# Side-chain changes in a minibinder against nitrogen regulatory protein P-II

A phenylalanine on a strand of bacterial nitrogen regulatory protein P-II, the target, lies among leucines and isoleucines in a largely nonpolar site. The binder is a protein of 88 residues. Every structure and binding outcome described here comes from computation, with no experiment behind it.

Target sequence: MRFSLILTICPTDNQQKIVDAAKAEGVTGATLLSATGTGVKEAKTFFGLSLDRPQEAIIMVAERHCVPSVMKAIYDAGDMVQPGNGICFALPLDAVMGLESQLSVLKKKVEKYI

Starting binder: DDLADLLAKIIEIIKEANGNFDLETIIAIAKIFFDFMPNNDNDDDSEVFVMFGDKIYRFTSDEDDPSKITMEKISFDEFAKFFEEDDQ

A model of the two together, with the target as the first chain:
Amino acid sequence: MRFSLILTICPTDNQQKIVDAAKAEGVTGATLLSATGTGVKEAKTFFGLSLDRPQEAIIMVAERHCVPSVMKAIYDAGDMVQPGNGICFALPLDAVMGLESQLSVLKKKVEKYI
Amino acid sequence: DDLADLLAKIIEIIKEANGNFDLETIIAIAKIFFDFMPNNDNDDDSEVFVMFGDKIYRFTSDEDDPSKITMEKISFDEFAKFFEEDDQ
């Protein structure tokens, strides 16, 4: 079974509709991480200095065959043709299990959506 | 490296870009993903796809020199083909 990691960076206001759109296209789980830098050692040093706008990092895992439709759904829902509305990444992830344990630790800090 | 370190680096780049994501910014983020990938020890097919603005970029790292990154702008149809099953 082959998976890809989908990372989306977007303004806080767009996160719910982006997650909803991704789930409609086959994402079975999403983890929301705050971009405000809480609980991250090095991020706290740089992040707390001068962040002007709240951003959210949404980490999703999707089966490889779903990735194009998932990313298009995220892109459309977030209106990401506008560069200020965010950016979306996809990478093949053969070691999803290692990342999943790290995601579980961070999940408790951003319990807005599972 | 862990996920928190990945996010810290990406957030810093976004903050410096201040909503003005140019190609240099996208390249910097892709490099962070290549450094973060926990399988630095095995898979030569390191690639990252980025959808930004009205464009899609495919970044690949050289298997002999991971610091050498190639960038290719692709269409959505080309992007989708990389994710088709291995039926061919």
């Amino acid at each position: 079974m082959r998976f890809s990691l989908i990372l989306t960076i977007c303004p806080t206001d767009n996160q719910q509709k982006i997650v909803d759109a991704a789930k409609a296209e086959g994402v079975t789980g999403a983890t929301l991480l705050s971009a405000t830098g809480t609980g991250v050692k090095e991020a706290k040093t740089f992040f707390g200095l001068s962040l002007d706008r709240p951003q959210e990092a949404i980490i999703m895992v999707a089966e490889r065959h779903c990735v194009p439709s998932v990313m298009k759904a995220i892109y459309d829902a977030g209106d990401m043709v506008q560069p200020g509305n965010g950016i979306c990444f996809a990478l093949p992830l053969d070691a999803v299990m290692g990342l999943e344990s790290q995601l579980s630790v961070l999940k408790k800090k951003v319990e807005k959506y599972i | 490296d862990d996920l928190a370190d990945l996010l810290a680096k990406i957030i810093e780049i976004i903050k410096e870009a201040n909503g003005n994501f140019d190609l240099e910014t996208i390249i910097a983020i892709a490099k962070i993903f290549f450094d973060f990938m926990p399988n630095n020890d095995n898979d030569d097919d390191s690639e990252v796809f980025v959808m930004f603005g009205d464009k899609i970029y495919r970044f690949t790292s050289d298997e002999d020199d991971p610091s050498k990154i190639t960038m290719e702008k692709i269409s959505f149809d080309e992007f989708a083909k990389f994710f088709e099953e291995d039926d061919q």

That phenylalanine is target Phe89, covered at the start by binder Ile29, Phe33 and Val50. Beside it, binder Phe49 and Met51 form backbone hydrogen bonds with target Ala90 and Cys88, respectively, pairing strand with strand. The binder's third helix rests on the target helix around Pro68, while its first reaches target Gln102, Leu103 and Leu106.

Each design is made from, and compared with, the reference: the best design so far, initially the starting binder.

## D1T, A8V and F49Y

Binder Asp1 grazes target Gln102, Ala8 has no lasting partner, and Phe49 pairs with the backbone of target Ala90. With all three changed, predicted binding is about the same, and the reference stands.

Binder Val8 reaches target Tyr113, and Thr1 makes no steady contact. Tyr49 keeps the strand pairing, as suits a bond made by main-chain atoms.

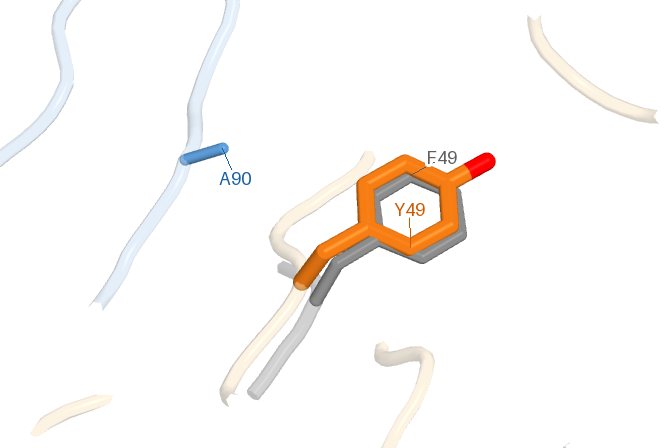
F49Y beside target Ala90, with the old side chain gray, the new one orange and the target blue. In every panel, a dashed line is a polar contact in that particular model; only those that persist from model to model count as bonds in the text.

## F79Y

Phe79, in the binder's third helix, lies against target Pro68 and Met71. Adding a hydroxyl is predicted to destabilize the complex, so the change is dropped.

Tyr79 keeps those partners, but binder Phe76 and Ala80 lose touch with target Pro68. A hydroxyl is costly to bury without a hydrogen-bond partner, and accommodating it may disturb the helix.

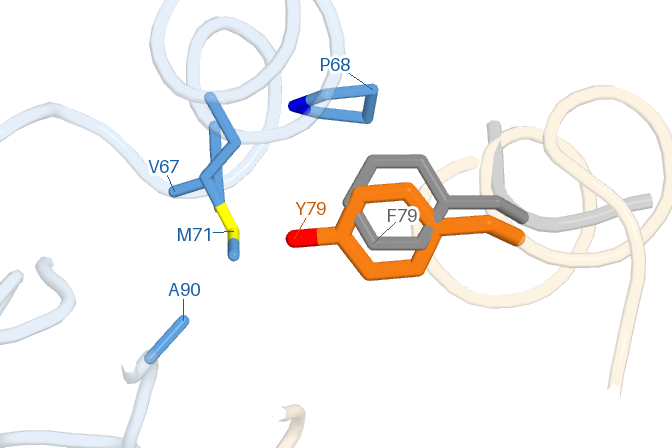
F79Y among target Val67, Pro68, Met71 and Ala90.

## K15R, F49V and F76A

Binder Lys15 brushes target Phe46, Phe49 pairs with target Ala90, and Phe76 rests on target Pro68 and Lys72. This design is predicted to bind far more weakly and is discarded.

Ala76 has no steady contact, while Val49 retains the backbone bond and Arg15 skims target Thr36 and Val40. Losing the ring at 76 is a plausible cause, although the three changes cannot be separated.

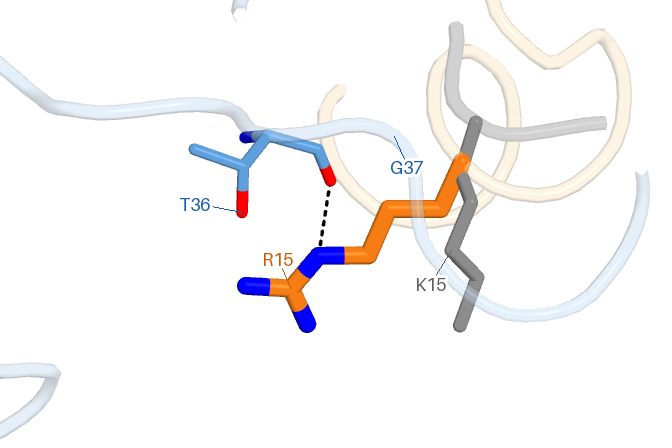
K15R near target Thr36 and Gly37, with the old binder overlaid on the new pose.

## E12Q

Glu12, in the binder's first helix, has no regular target partner. Replacing its acid with an amide leaves the design level by the score, and the reference stays. Gln12 is equally unengaged, suggesting that this charge matters little.

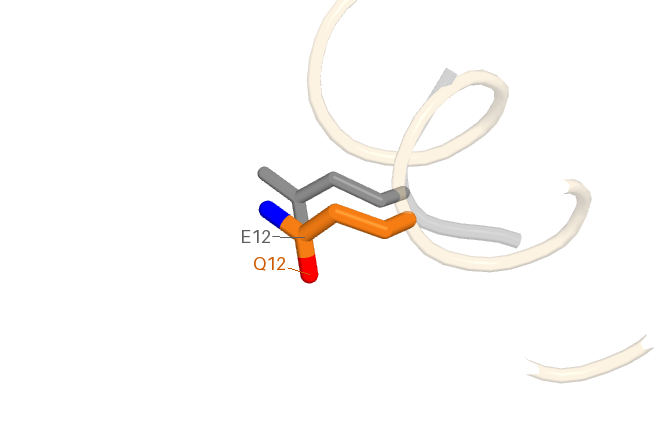
E12Q, with the old binder overlaid on the new pose and no target residue near enough to draw.

## E12N

The same unengaged binder Glu12 now becomes a shorter amide. Predicted binding hardly moves, so glutamate remains.

Asn12 makes no steady contact. Elsewhere, binder Ile11 meets target Val110 and binder Lys15 hydrogen-bonds to the backbone of target Tyr113. Extra contacts in a model need not bring a gain.

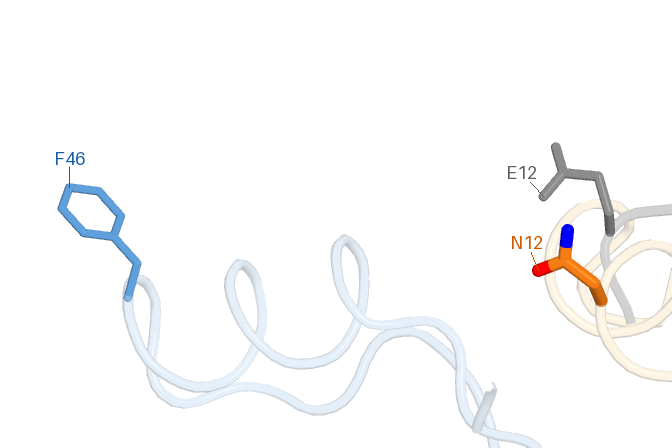
E12N near target Phe46.

## L3A, F33N and F82Y

Binder Leu3 sits against target Gln102, Leu103 and Leu106. Phe33 covers target Leu7, Phe89 and Leu91, and the backbone of Phe82 bonds to target Arg64. Together the changes are predicted to diminish binding, and none is kept.

The binder shifts. Ala3 only grazes target Leu93 and Leu106, Asn33 moves to target Pro92, and Tyr82 keeps the backbone bond. Lost nonpolar packing at 3, 33 or both is the likely cost.

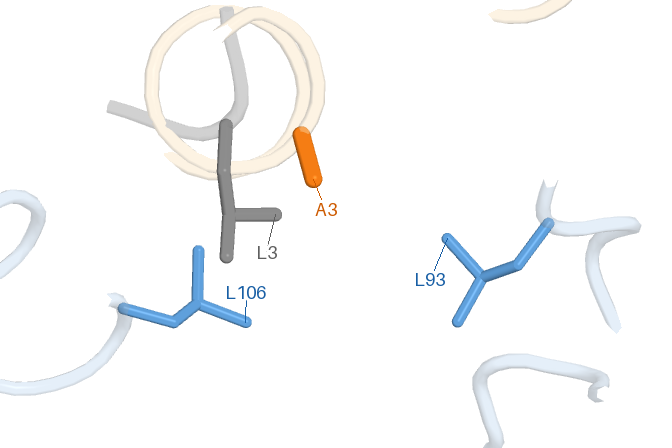
L3A near target Leu93 and Leu106, with the old binder overlaid on the new pose.

## G19N, E47I and G53L

Binder Gly19 skims target Pro83 and Gly84, Glu47 leans on target Pro92, and the Gly53 backbone bonds to target Tyr75. The design roughly ties with the reference by the score and is set aside.

Leu53 keeps that bond and reaches target Pro83, which binder Phe52 relinquishes, so one contact may simply replace another. Asn19 has no steady partner, and Ile47 only brushes target Leu91 and Pro92.

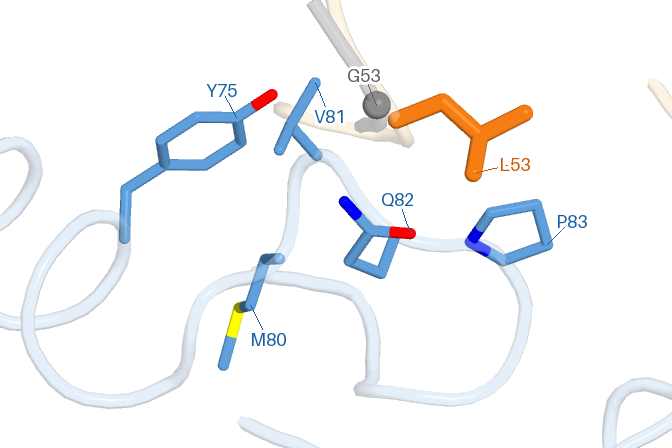
G53L beside target Tyr75, Met80, Val81 and Pro83.

## I29R

Ile29, in the binder's second helix, presses on target Phe89. With arginine here, the binder is predicted to bind more weakly, and isoleucine stays.

Arg29 finds no lasting partner, and the pose changes. A long, charged side chain probably cannot replace a compact hydrocarbon in this nonpolar patch.

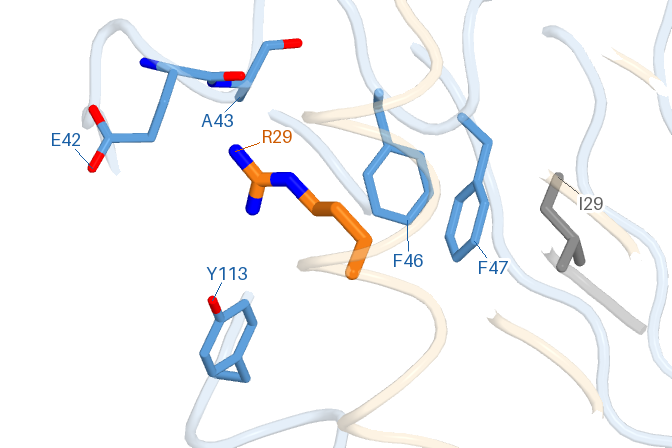
I29R near target Glu42, Phe46, Phe47 and Tyr113, with the old binder overlaid on the new pose.

## F33V

A turn along that helix, binder Phe33 spans target Leu7, Phe89 and Leu91. The valine design is inferior by the score and is dropped.

Val33 reaches only target Leu91, which binder Met37 loses as the pose shifts. A salt bridge appears between binder Asp5 and target Lys109 without making up the difference. Valine is also nonpolar, so size and shape seem to matter here.

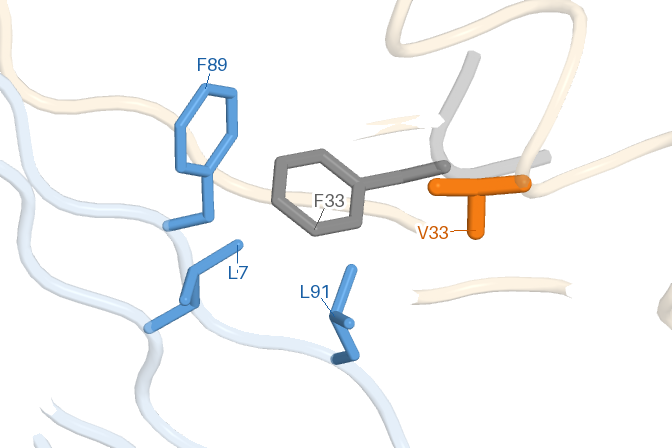
F33V facing target Leu7, Phe89 and Leu91.

## F21R, I29V and F52M

Binder Phe21 lightly touches target Pro83, Ile29 meets target Phe89, and Phe52 lies across target Pro83 and Ile87. The combination is predicted to destabilize the complex and is not kept.

Val29 still meets Phe89, but Met52 holds only Ile87 and Arg21 has no steady contact. Poorer coverage of target Pro83 may contribute, though no change is isolated.

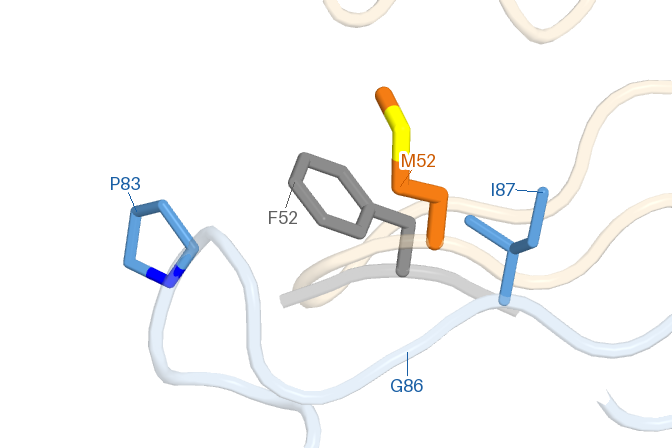
F52M beside target Pro83, Gly86 and Ile87.

## F52Y

Phe52 ends the binder's first strand, with its ring against target Pro83 and Ile87. Tyrosine here is predicted to boost binding, and this design becomes the reference.

Tyr52 preserves those contacts and also reaches target Gly86. No new hydrogen bond appears, so the gain plausibly comes from a fuller fit against the target loop.

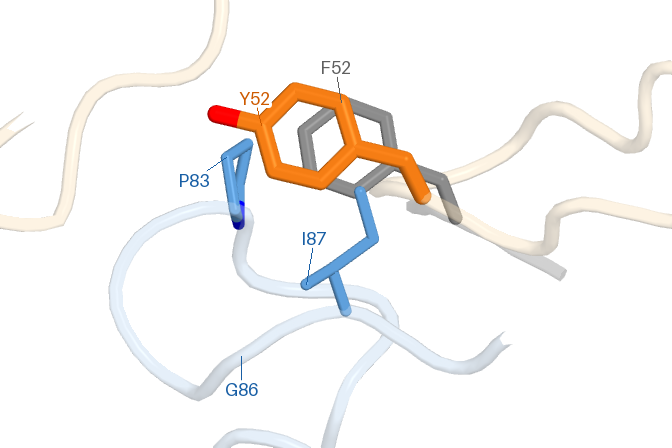
F52Y beside target Pro83, Gly86 and Ile87.

## F49Y

Binder Phe49, paired through its backbone with target Ala90, now changes alone. Predicted binding is essentially unaltered, and phenylalanine stays.

Tyr49 maintains the pairing, which probably explains the tolerance. Some contacts elsewhere lapse, including that of binder Leu3 with target Leu106, at no evident cost.

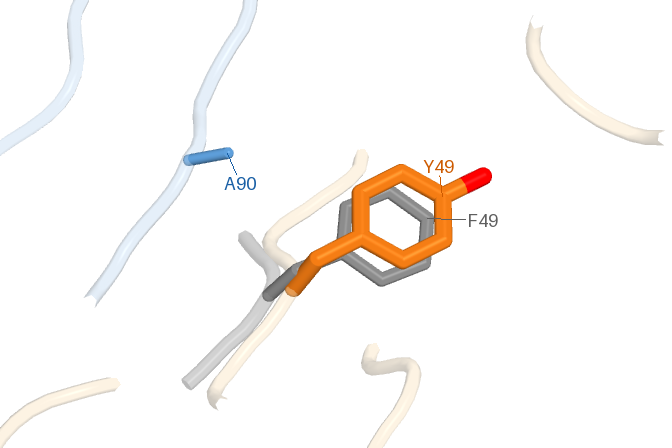
F49Y next to target Ala90.

## D2L, K15H and F21S

In this reference, binder Asp2 has no steady partner, Lys15 grazes target Thr36 and Tyr113, and Phe21 rests on target Ile87. The new design is predicted to bind more weakly and is discarded.

Leu2 gains target Leu99 and Gln102, His15 skims target Glu42, and Ser21 loses contact. The binder also shifts, parting its Ile14 from target Ile9. Removing the ring at 21 may matter, but the other changes could share responsibility.

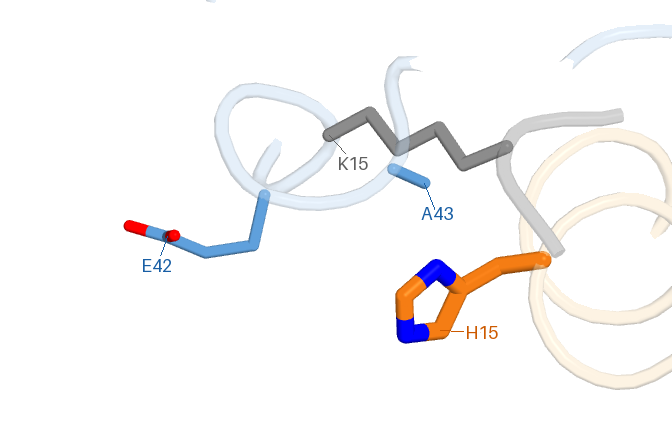
K15H near target Glu42 and Ala43, with the old binder overlaid on the new pose.

## D1S, F76Y and D86E

Binder Asp1 brushes target Gln102 and Lys109, Phe76 lies on target Pro68 and Lys72, and Asp86 has no lasting contact. These changes are predicted to stabilize the complex, and all three enter the reference.

Tyr76 keeps the ring's packing and adds a hydrogen bond to the backbone of target Pro68. Ser1 only grazes target Gln102, and Glu86 remains unengaged. The new bond is an appealing explanation, but no design tests it alone.

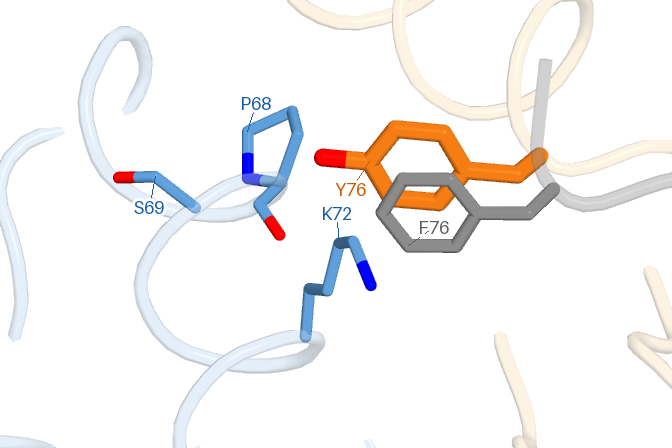
F76Y against target Pro68, Ser69 and Lys72.

## F79L

Binder Phe79, resting on target Pro68 and Met71, becomes a smaller hydrocarbon. The result is comparable by the score, and the reference holds.

Leu79 touches those residues only lightly, while binder Asp22 gains a salt bridge to target Lys41. Set beside F79Y, this suggests that the position tolerates lost bulk more readily than an added hydroxyl.

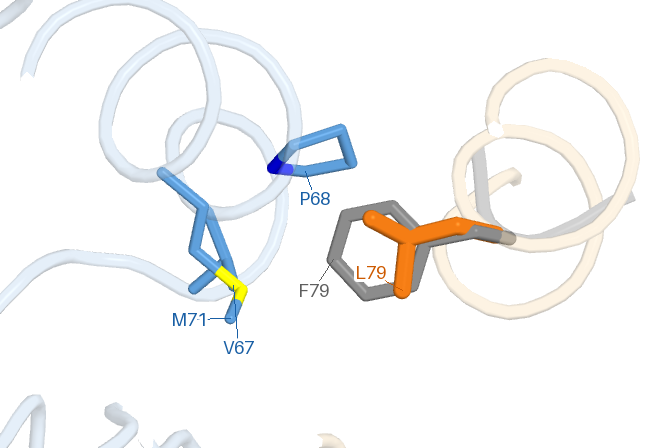
F79L near target Val67, Pro68 and Met71.

## F83T

Phe83, late in the binder's third helix, covers target Arg64, Val67 and Pro68. Threonine is predicted to diminish binding and is not adopted.

Thr83 retains Arg64 and Pro68 but loses Val67, and binder Lys15 parts from target Thr36 and Gly37. A small, polar side chain probably covers this surface less well than a broad ring.

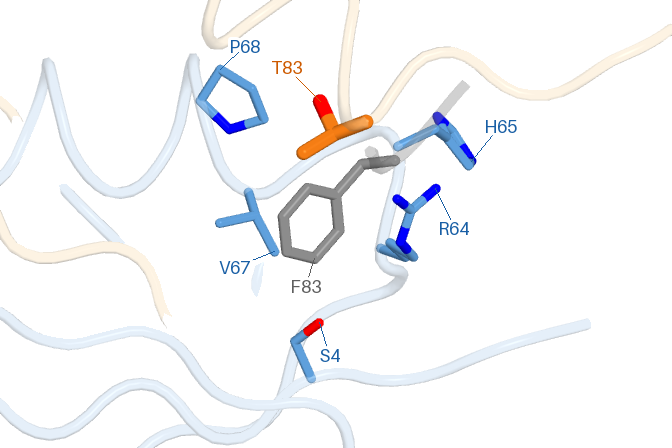
F83T among target Ser4, Arg64, His65, Val67 and Pro68.

## E63K

Glu63 lies in a binder loop without a steady target partner. Reversing its charge makes no appreciable difference to predicted binding, and the reference remains. Lys63 also stays off the target, which likely explains the indifference.

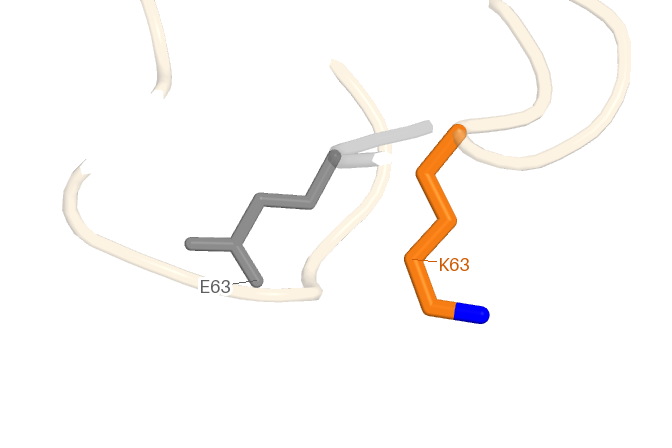
E63K, with no target residue near enough to draw.

## D43E

Binder Asp43 is another loop residue with no regular target contact. The longer acid comes out about even by the score and is not kept. Glu43 preserves the charge and gains no partner, so the interface presumably feels little difference.

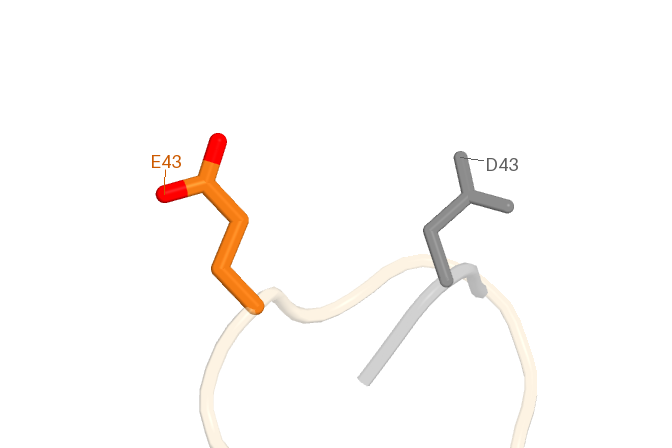
D43E, with the old binder overlaid on the new pose and no target residue near enough to draw.

## F33M, V50A and F83I

Binder Phe33 spans target Leu7, Phe89 and Leu91; Val50 meets target Ile87 and Phe89; and Phe83 covers target Arg64, Val67 and Pro68. The design is inferior by the score and is dropped.

Each replacement gives up a target partner: Met33 loses Leu7, Ala50 loses Ile87, and Ile83 loses Val67, although its backbone now bonds to Arg64. Thinner packing is the probable cause, with each change's share unknown.

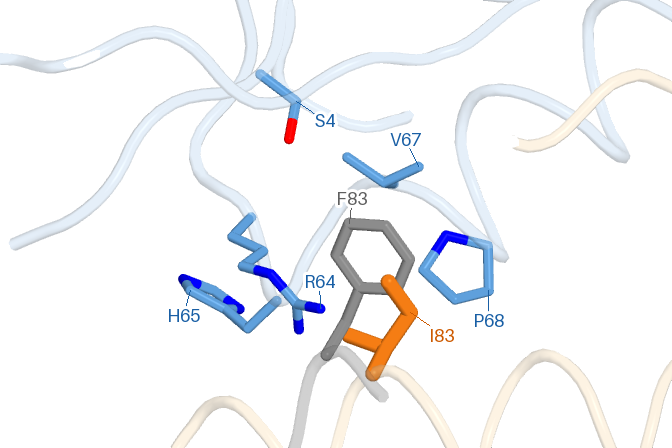
F83I among target Ser4, Arg64, His65, Val67 and Pro68.

## The resulting binder: D1S, F52Y, F76Y and D86E

The best design overall is: SDLADLLAKIIEIIKEANGNFDLETIIAIAKIFFDFMPNNDNDDDSEVFVMYGDKIYRFTSDEDDPSKITMEKISYDEFAKFFEEEDQ

It is predicted to bind far more tightly than the starting binder, and its interface is modelled with confidence. Binder Tyr76 retains its hydrogen bond. Tyr52 still lies on target Pro83 and Ile87, although its Gly86 contact is not evident in this model.

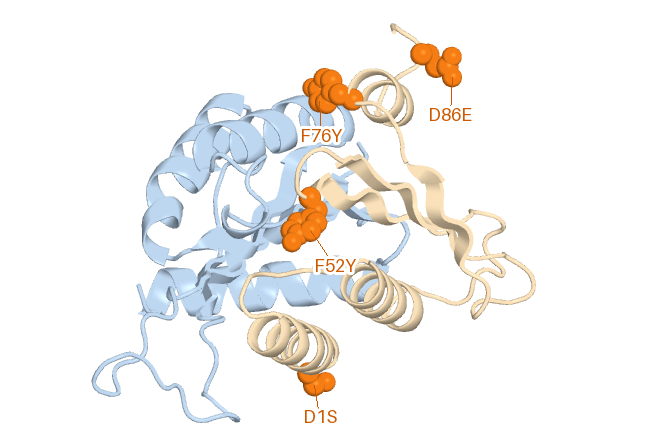
The final complex, with the target pale blue, the binder pale orange and side chains that differ from the start as orange spheres.

## What this target wants from a binder

The predictions favor a binder strand paired with target Cys88 and Ala90, with nonpolar side chains covering target Phe89 and its neighbors. Binder position 29 suits a compact hydrocarbon and 33 a large aromatic ring. At 52, tyrosine is preferred to phenylalanine against target Pro83 and Ile87.

Around target Pro68, they favor a broad ring at binder position 83 and either phenylalanine or leucine at 79. Tyrosine at 76 offers both packing and a bond to the target backbone, though its support comes from a combined change.

The changes to avoid, by these predictions, are arginine at binder position 29, smaller side chains at 33 or 83, a hydroxyl at 79 and, less certainly, removal of the rings at 21, 52 and 76. The changes at 12, 43 and 63, which have no steady target contact, offer no predicted gain.